Client: What is the target?

Consultant: An Immunity protein 40 domain-containing protein from Actinomycetes, possibly just one domain of it.

Client: The target sequence is MTVTDLSFLQPDLQSGARCDPNGEVSWPASQASAVIEALAGSGRLILGLDIRDYQSDGTFIEVPRWSYTGSDVQEACSIALAVLSHGDLPGEWVLVTW

The starting antibody Fv is VH: EVQLVESGGGLIQPGGSLRLSCAASGLELRYYNMHWVRQAPGKGLEWVSVLGLKGKTNYADSVKGRFTISRNNSKNTLYLQMNSLRAEDTAIYYCARHFELAFDSWGQGTLVTVSS VL: DIQMTQSPSSVSASVGDRVTITCRASQGIEIYLAWYQQKPGKAPQLLIYAASMLQSGVPPRFSGSGSGTDFTLTITSLQPEDFASYYCQQINKDLIATFGGGTKVEIK

Where does it sit?

Consultant: Across a strand carrying Val63 to Tyr68, a helix bearing Ile79, Ala82 and Val83, and the loop from His86 to Pro90. Target residues have no prefix; H: and L: mark the antibody's heavy and light chains, each numbered sequentially. All structures and binding effects here are computational predictions, not measurements.

Client: Step 1 is H:Tyr31Phe/H:Leu101Ile/L:Met53Arg. H:Tyr31 contacts Ile61, Val63 and Pro90; H:Leu101 contacts Ala82, Val83 and His86; L:Met53 lies against Tyr68 and Ile79. Which binds more tightly, variant or starting baseline?

Consultant: The baseline, by a wide predicted margin. The variant has no reliable placement. Arginine may suit that largely nonpolar patch poorly, but any of the substitutions could be responsible.

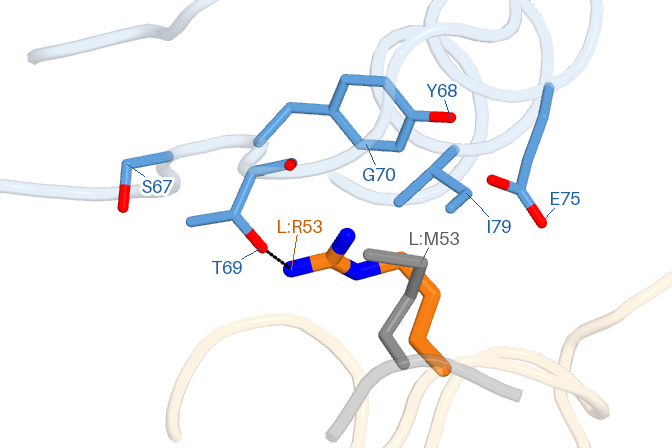
L:Met53Arg near Tyr68, Glu75 and Ile79, with the old side chain gray, the new one orange and target residues blue. The close-ups each come from a single predicted structure, whose polar contacts are dashed; the text follows the consensus of the predictions, so the two can differ.

Client: Step 2 is L:Tyr32Pro/L:Leu95Phe. The tyrosine touches Ala82 and His86, the leucine His86 and Gly87. What is your estimate for binding?

Consultant: Preserved, by this estimate, so the baseline stays. Proline keeps only His86, while phenylalanine shifts to Gly87 and Asp88. These positions seem to have some latitude.

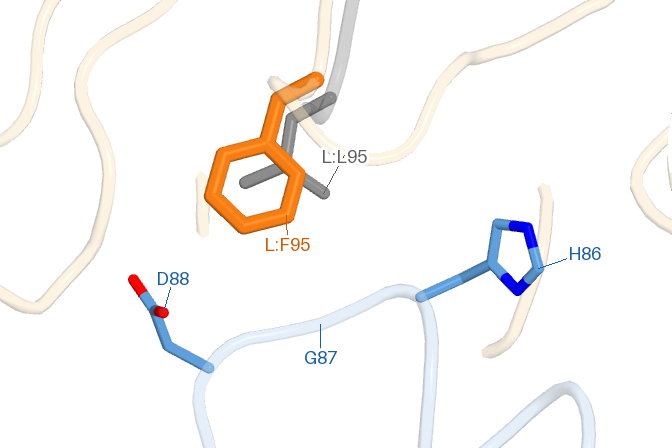
L:Leu95Phe beside His86, Gly87 and Asp88.

Client: Step 3, L:Ile31Gln/L:Met53Tyr, replaces two residues resting on Ile79. Stronger binder, weaker binder or no change?

Consultant: Predicted much weaker, with no dependable binding arrangement. A polar amide and a rigid ring may cover Ile79 less well than the original hydrophobic pair.

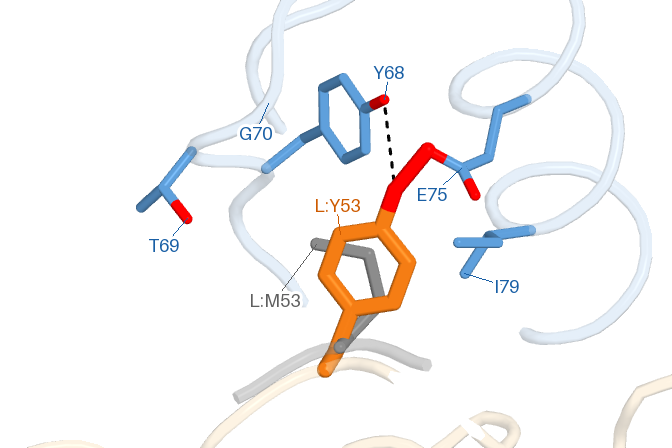
L:Met53Tyr near Tyr68, Glu75 and Ile79.

Client: Step 4 is H:Asn33Asp/H:Phe99Tyr. The asparagine grazes His86, and the phenylalanine, in CDR-H3, lies against Pro64 and Arg65. Upgrade or downgrade?

Consultant: A predicted upgrade, and both enter the baseline. Tyrosine keeps the same partners, and aspartate brushes His86 and Gly87. So little changes that the contacts don't explain the gain.

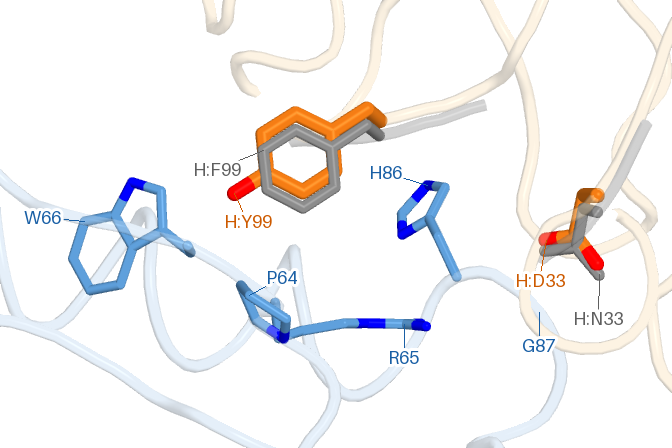
H:Phe99Tyr and H:Asn33Asp with Pro64, Arg65, His86 and Gly87.

Client: Step 5 is H:Tyr99Leu/L:Tyr49Val. H:Tyr99 covers Pro64 and Arg65, and the framework residue L:Tyr49 rests on Trp66 and hydrogen-bonds to it. Does variant or baseline bind more tightly?

Consultant: The baseline, as modelled. Leucine retains only Arg65, and valine has no lasting contact. Both substitutions remove hydrogen-bonding ability, which probably loosens the hold on the strand.

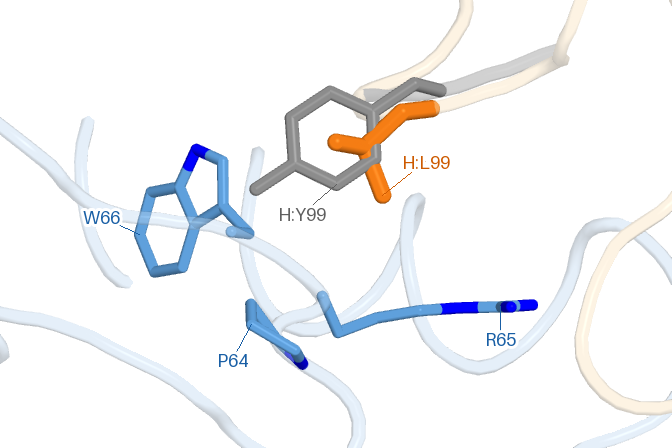
H:Tyr99Leu beside Pro64, Arg65 and Trp66.

Client: Step 6 is H:Asp33Glu/H:Leu101Lys/L:Ile31Val. The old residues respectively skim His86 and Gly87, contact Ala82, Val83 and His86, and touch Ile79. Is binding strengthened, weakened or preserved?

Consultant: Greatly weakened, by this estimate, and the variant cannot be placed with confidence. Lysine's charge against the nonpolar helix face is a plausible cause, though it isn't tested alone.

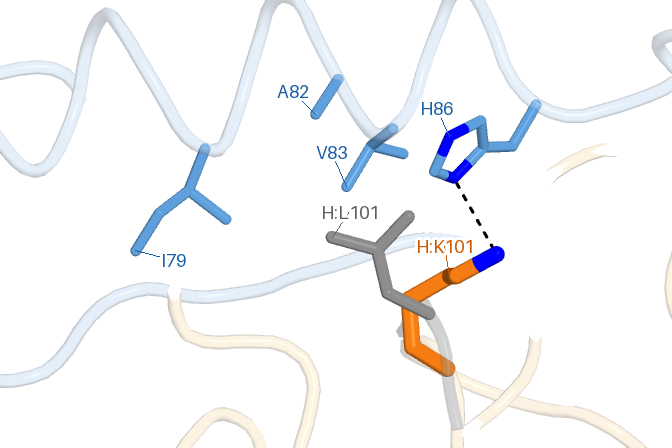
H:Leu101Lys near Ile79, Ala82, Val83 and His86.

Client: Step 7 is H:Tyr32Phe/L:Tyr32Val. The heavy-chain tyrosine touches Val63, the light-chain one Ala82 and His86. Which bin: stronger, weaker or unchanged?

Consultant: Predicted stronger, and both are carried forward. Phenylalanine makes no consistent contact, valine keeps His86, and L:Tyr49 loses its bond to Trp66. However, H:Asp33 now hydrogen-bonds to the Asp88 backbone, despite the nearby like charge, and H:Leu53's backbone also bonds to Asp88. Smaller side chains may let the antibody settle onto this loop.

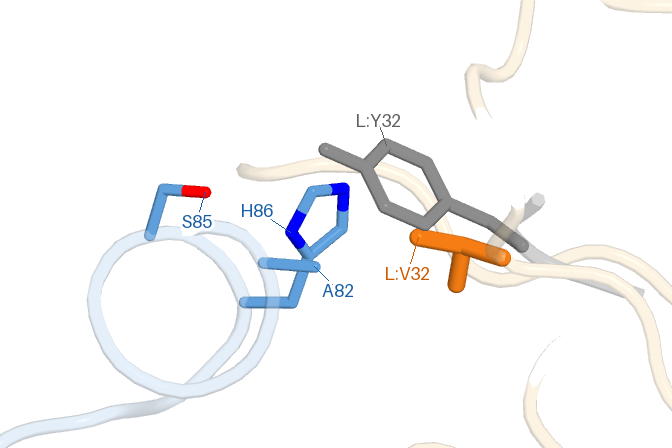
L:Tyr32Val beside Ala82, Ser85 and His86.

Client: Step 8 is H:His98Asp/H:Glu100Tyr/L:Lys93Ser. The histidine grazes His86, the glutamate touches Trp66 and bonds to the Ser67 backbone, and the lysine contacts Ser85 and His86. Is that an upgrade?

Consultant: A large predicted downgrade. Tyrosine lies on Arg65 and Trp66 without the Ser67 bond, aspartate loses touch, and serine hardly reaches its partners. Weakening both the strand and loop contacts could account for it.

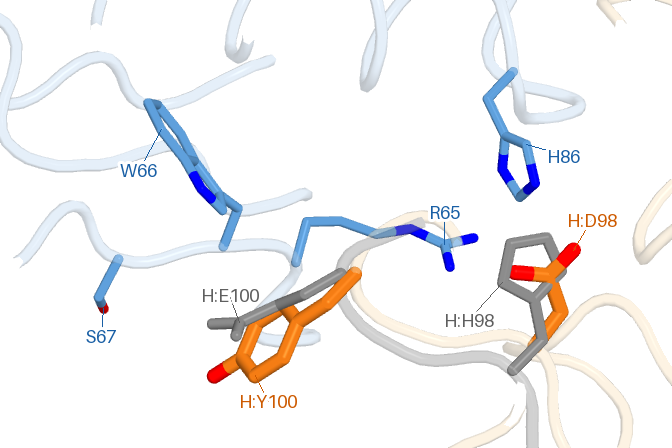
H:Glu100Tyr and H:His98Asp with Arg65, Trp66, Ser67 and His86.

Client: Step 9 is H:Tyr31Gln/H:Leu53Val. The tyrosine covers Ile61 and Val63; the leucine touches Asp88 and Pro90. How does it compare with the baseline?

Consultant: They look equivalent in the prediction, so neither substitution is kept. Glutamine still meets Val63, and valine retains Pro90 and the backbone bond to Asp88, which needs no particular side chain.

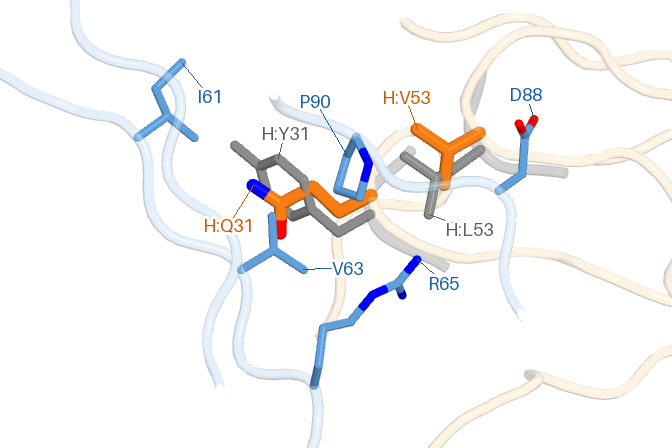
H:Leu53Val and H:Tyr31Gln with Ile61, Val63, Asp88 and Pro90.

Client: Step 10 is L:Val32His/L:Tyr49Thr/L:Leu95His. The valine touches His86, the tyrosine now just skims Ser67 and Thr69, and the leucine spans His86 to Asp88. What do you expect for binding?

Consultant: It weakens sharply, by this estimate. L:His32 adds Ala82, threonine loses contact, and L:His95 bonds to the His86 and Gly87 backbones. Yet H:Asp33 and H:Leu53 lose their bonds to Asp88, possibly a poor trade.

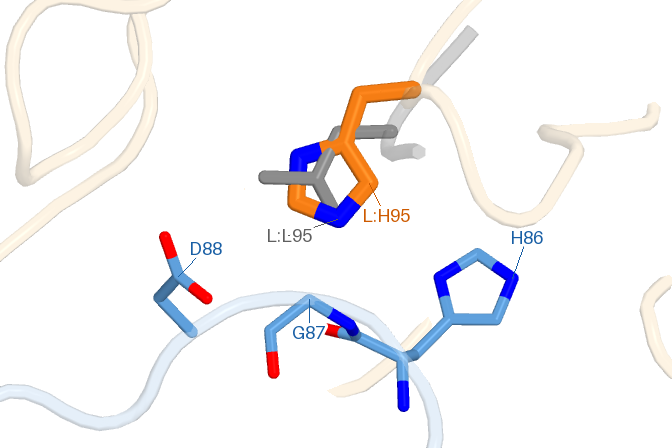
L:Leu95His beside His86, Gly87 and Asp88.

Client: Step 11 is H:Gly52His/H:Gly55Leu in CDR-H2. H:Gly52 brushes Asp88, and H:Gly55 bonds to it through its backbone. Stronger, weaker or no change?

Consultant: No predicted change, and the baseline stands. Histidine only skims Asp88 and leucine makes no stable contact. H:Asp33 and H:Leu53 again lose their Asp88 bonds, so that loss isn't always costly; a new backbone bond from L:Lys93 to Gly87 may compensate.

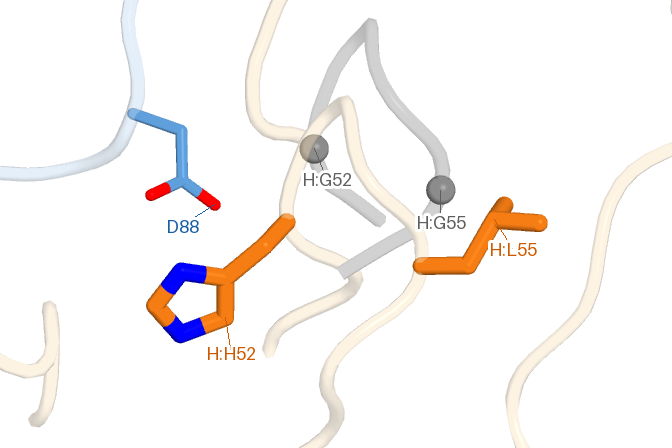
H:Gly52His and H:Gly55Leu near Asp88.

Client: Step 12 is H:Asp33Thr/L:Asn92Thr/L:Leu95Arg. The aspartate bonds to the Asp88 backbone, the asparagine grazes His86, and the leucine covers His86 to Asp88. Up or down?

Consultant: A predicted downgrade. Arginine forms a salt bridge with Asp88 but gives up His86 and Gly87, and both threonines make only glancing contact. H:Lys54 also lets go of Asp88. The salt bridge apparently cannot repay those losses.

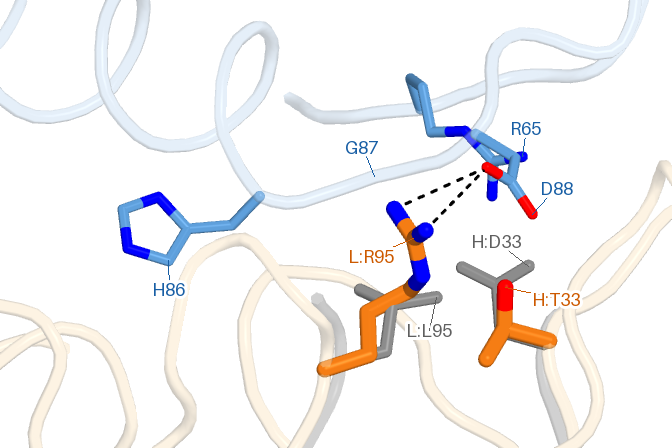
L:Leu95Arg and H:Asp33Thr with His86, Gly87 and Asp88.

Client: Step 13 is H:Gly52Lys/H:Leu53Val/H:Tyr99Gln. The glycine skims Asp88, the leucine touches Asp88 and Pro90, and the tyrosine rests on Arg65. Which binds more tightly?

Consultant: The variant, in the prediction, and it becomes the baseline. Lysine lies against Asp88, valine keeps leucine's contacts, and glutamine bonds to the Pro64 backbone while still touching Arg65. L:Tyr49 regains its Trp66 bond. Positive charge near Asp88 and the new strand bond may both help, but the credit can't be divided.

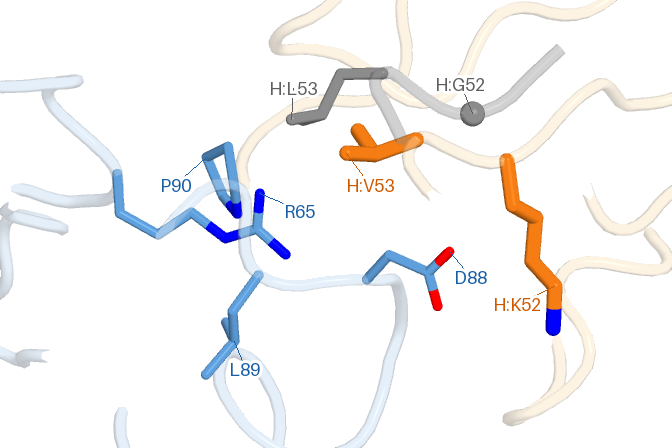
H:Leu53Val and H:Gly52Lys near Asp88, Leu89 and Pro90.

Client: Step 14, H:Asp33Asn/L:Val32Tyr, restores two starting residues. The aspartate bonds to the Asp88 backbone, and the valine touches His86. Your estimate?

Consultant: Much weaker binding, by this estimate. Asparagine keeps the bond without the like charge, and tyrosine regains Ala82, but H:Lys52 leaves Asp88 and L:Lys93 leaves Ser85. The ring may displace its neighbours, though the contacts hardly explain so large a drop.

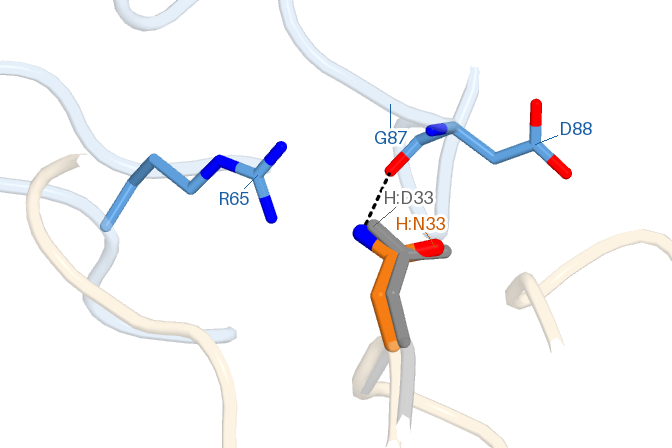
H:Asp33Asn near Arg65, Gly87 and Asp88.

Client: Step 15 is H:Asp33Ala/L:Asn92Leu. The aspartate again starts bonded to the Asp88 backbone, and the asparagine brushes His86. Which bin?

Consultant: Weaker binder, as computed. Leucine gains contact and a backbone bond with His86, but alanine touches Asp88 without bonding, and H:Lys54 loses Asp88. A looser grip on that residue may outweigh the gain.

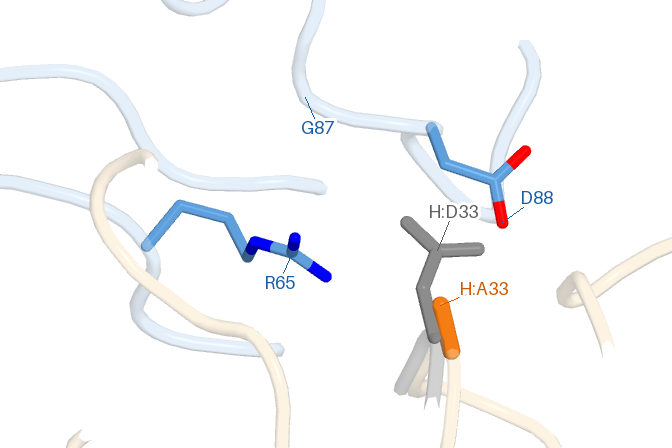
H:Asp33Ala near Arg65, Gly87 and Asp88.

Client: Which design is best overall?

Consultant: The step 13 design, carrying H:Tyr32Phe/H:Asn33Asp/H:Gly52Lys/H:Leu53Val/H:Phe99Gln/L:Tyr32Val. It is predicted to bind far better than the start, with a confidently modelled interface.

Its sequence is VH: EVQLVESGGGLIQPGGSLRLSCAASGLELRYFDMHWVRQAPGKGLEWVSVLKVKGKTNYADSVKGRFTISRNNSKNTLYLQMNSLRAEDTAIYYCARHQELAFDSWGQGTLVTVSS VL: DIQMTQSPSSVSASVGDRVTITCRASQGIEIVLAWYQQKPGKAPQLLIYAASMLQSGVPPRFSGSGSGTDFTLTITSLQPEDFASYYCQQINKDLIATFGGGTKVEIK

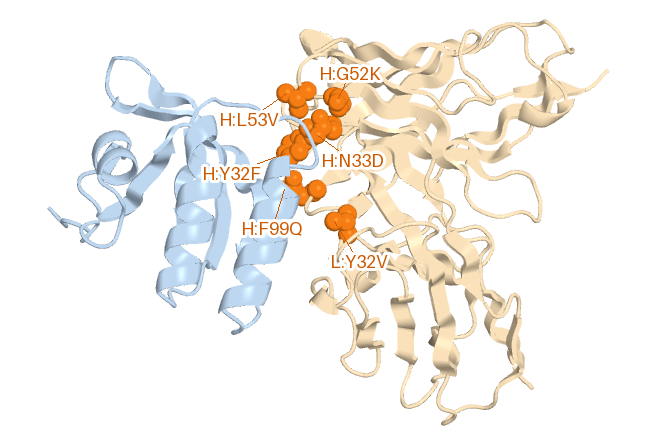
The final complex, with the target pale blue, the binder pale orange and side chains that differ from the start as orange spheres.

Client: So what does this target want?

Consultant: On the helix, the predictions favor hydrophobic side chains: H:Leu101 on Ala82 and Val83, and L:Met53 on Ile79. At His86, they favor a compact L:Val32, with L:Leu95 and L:Lys93 alongside. Around Asp88, they favor H:Asp33 bonding to its backbone, H:Lys52 beside it, and backbone bonds from H:Val53 and H:Lys54. Along the strand, they favor polar H:Gln99 at Pro64, with H:Glu100 and L:Tyr49 on Trp66; H:Tyr31 seems more negotiable.

They disfavor charge on the helix's nonpolar face, shortening L:Tyr49, returning a ring like tyrosine or histidine to L:32, and replacing H:Asp33, despite its like charge beside Asp88. Every substitution comes in combination, so these single-position preferences remain inferences.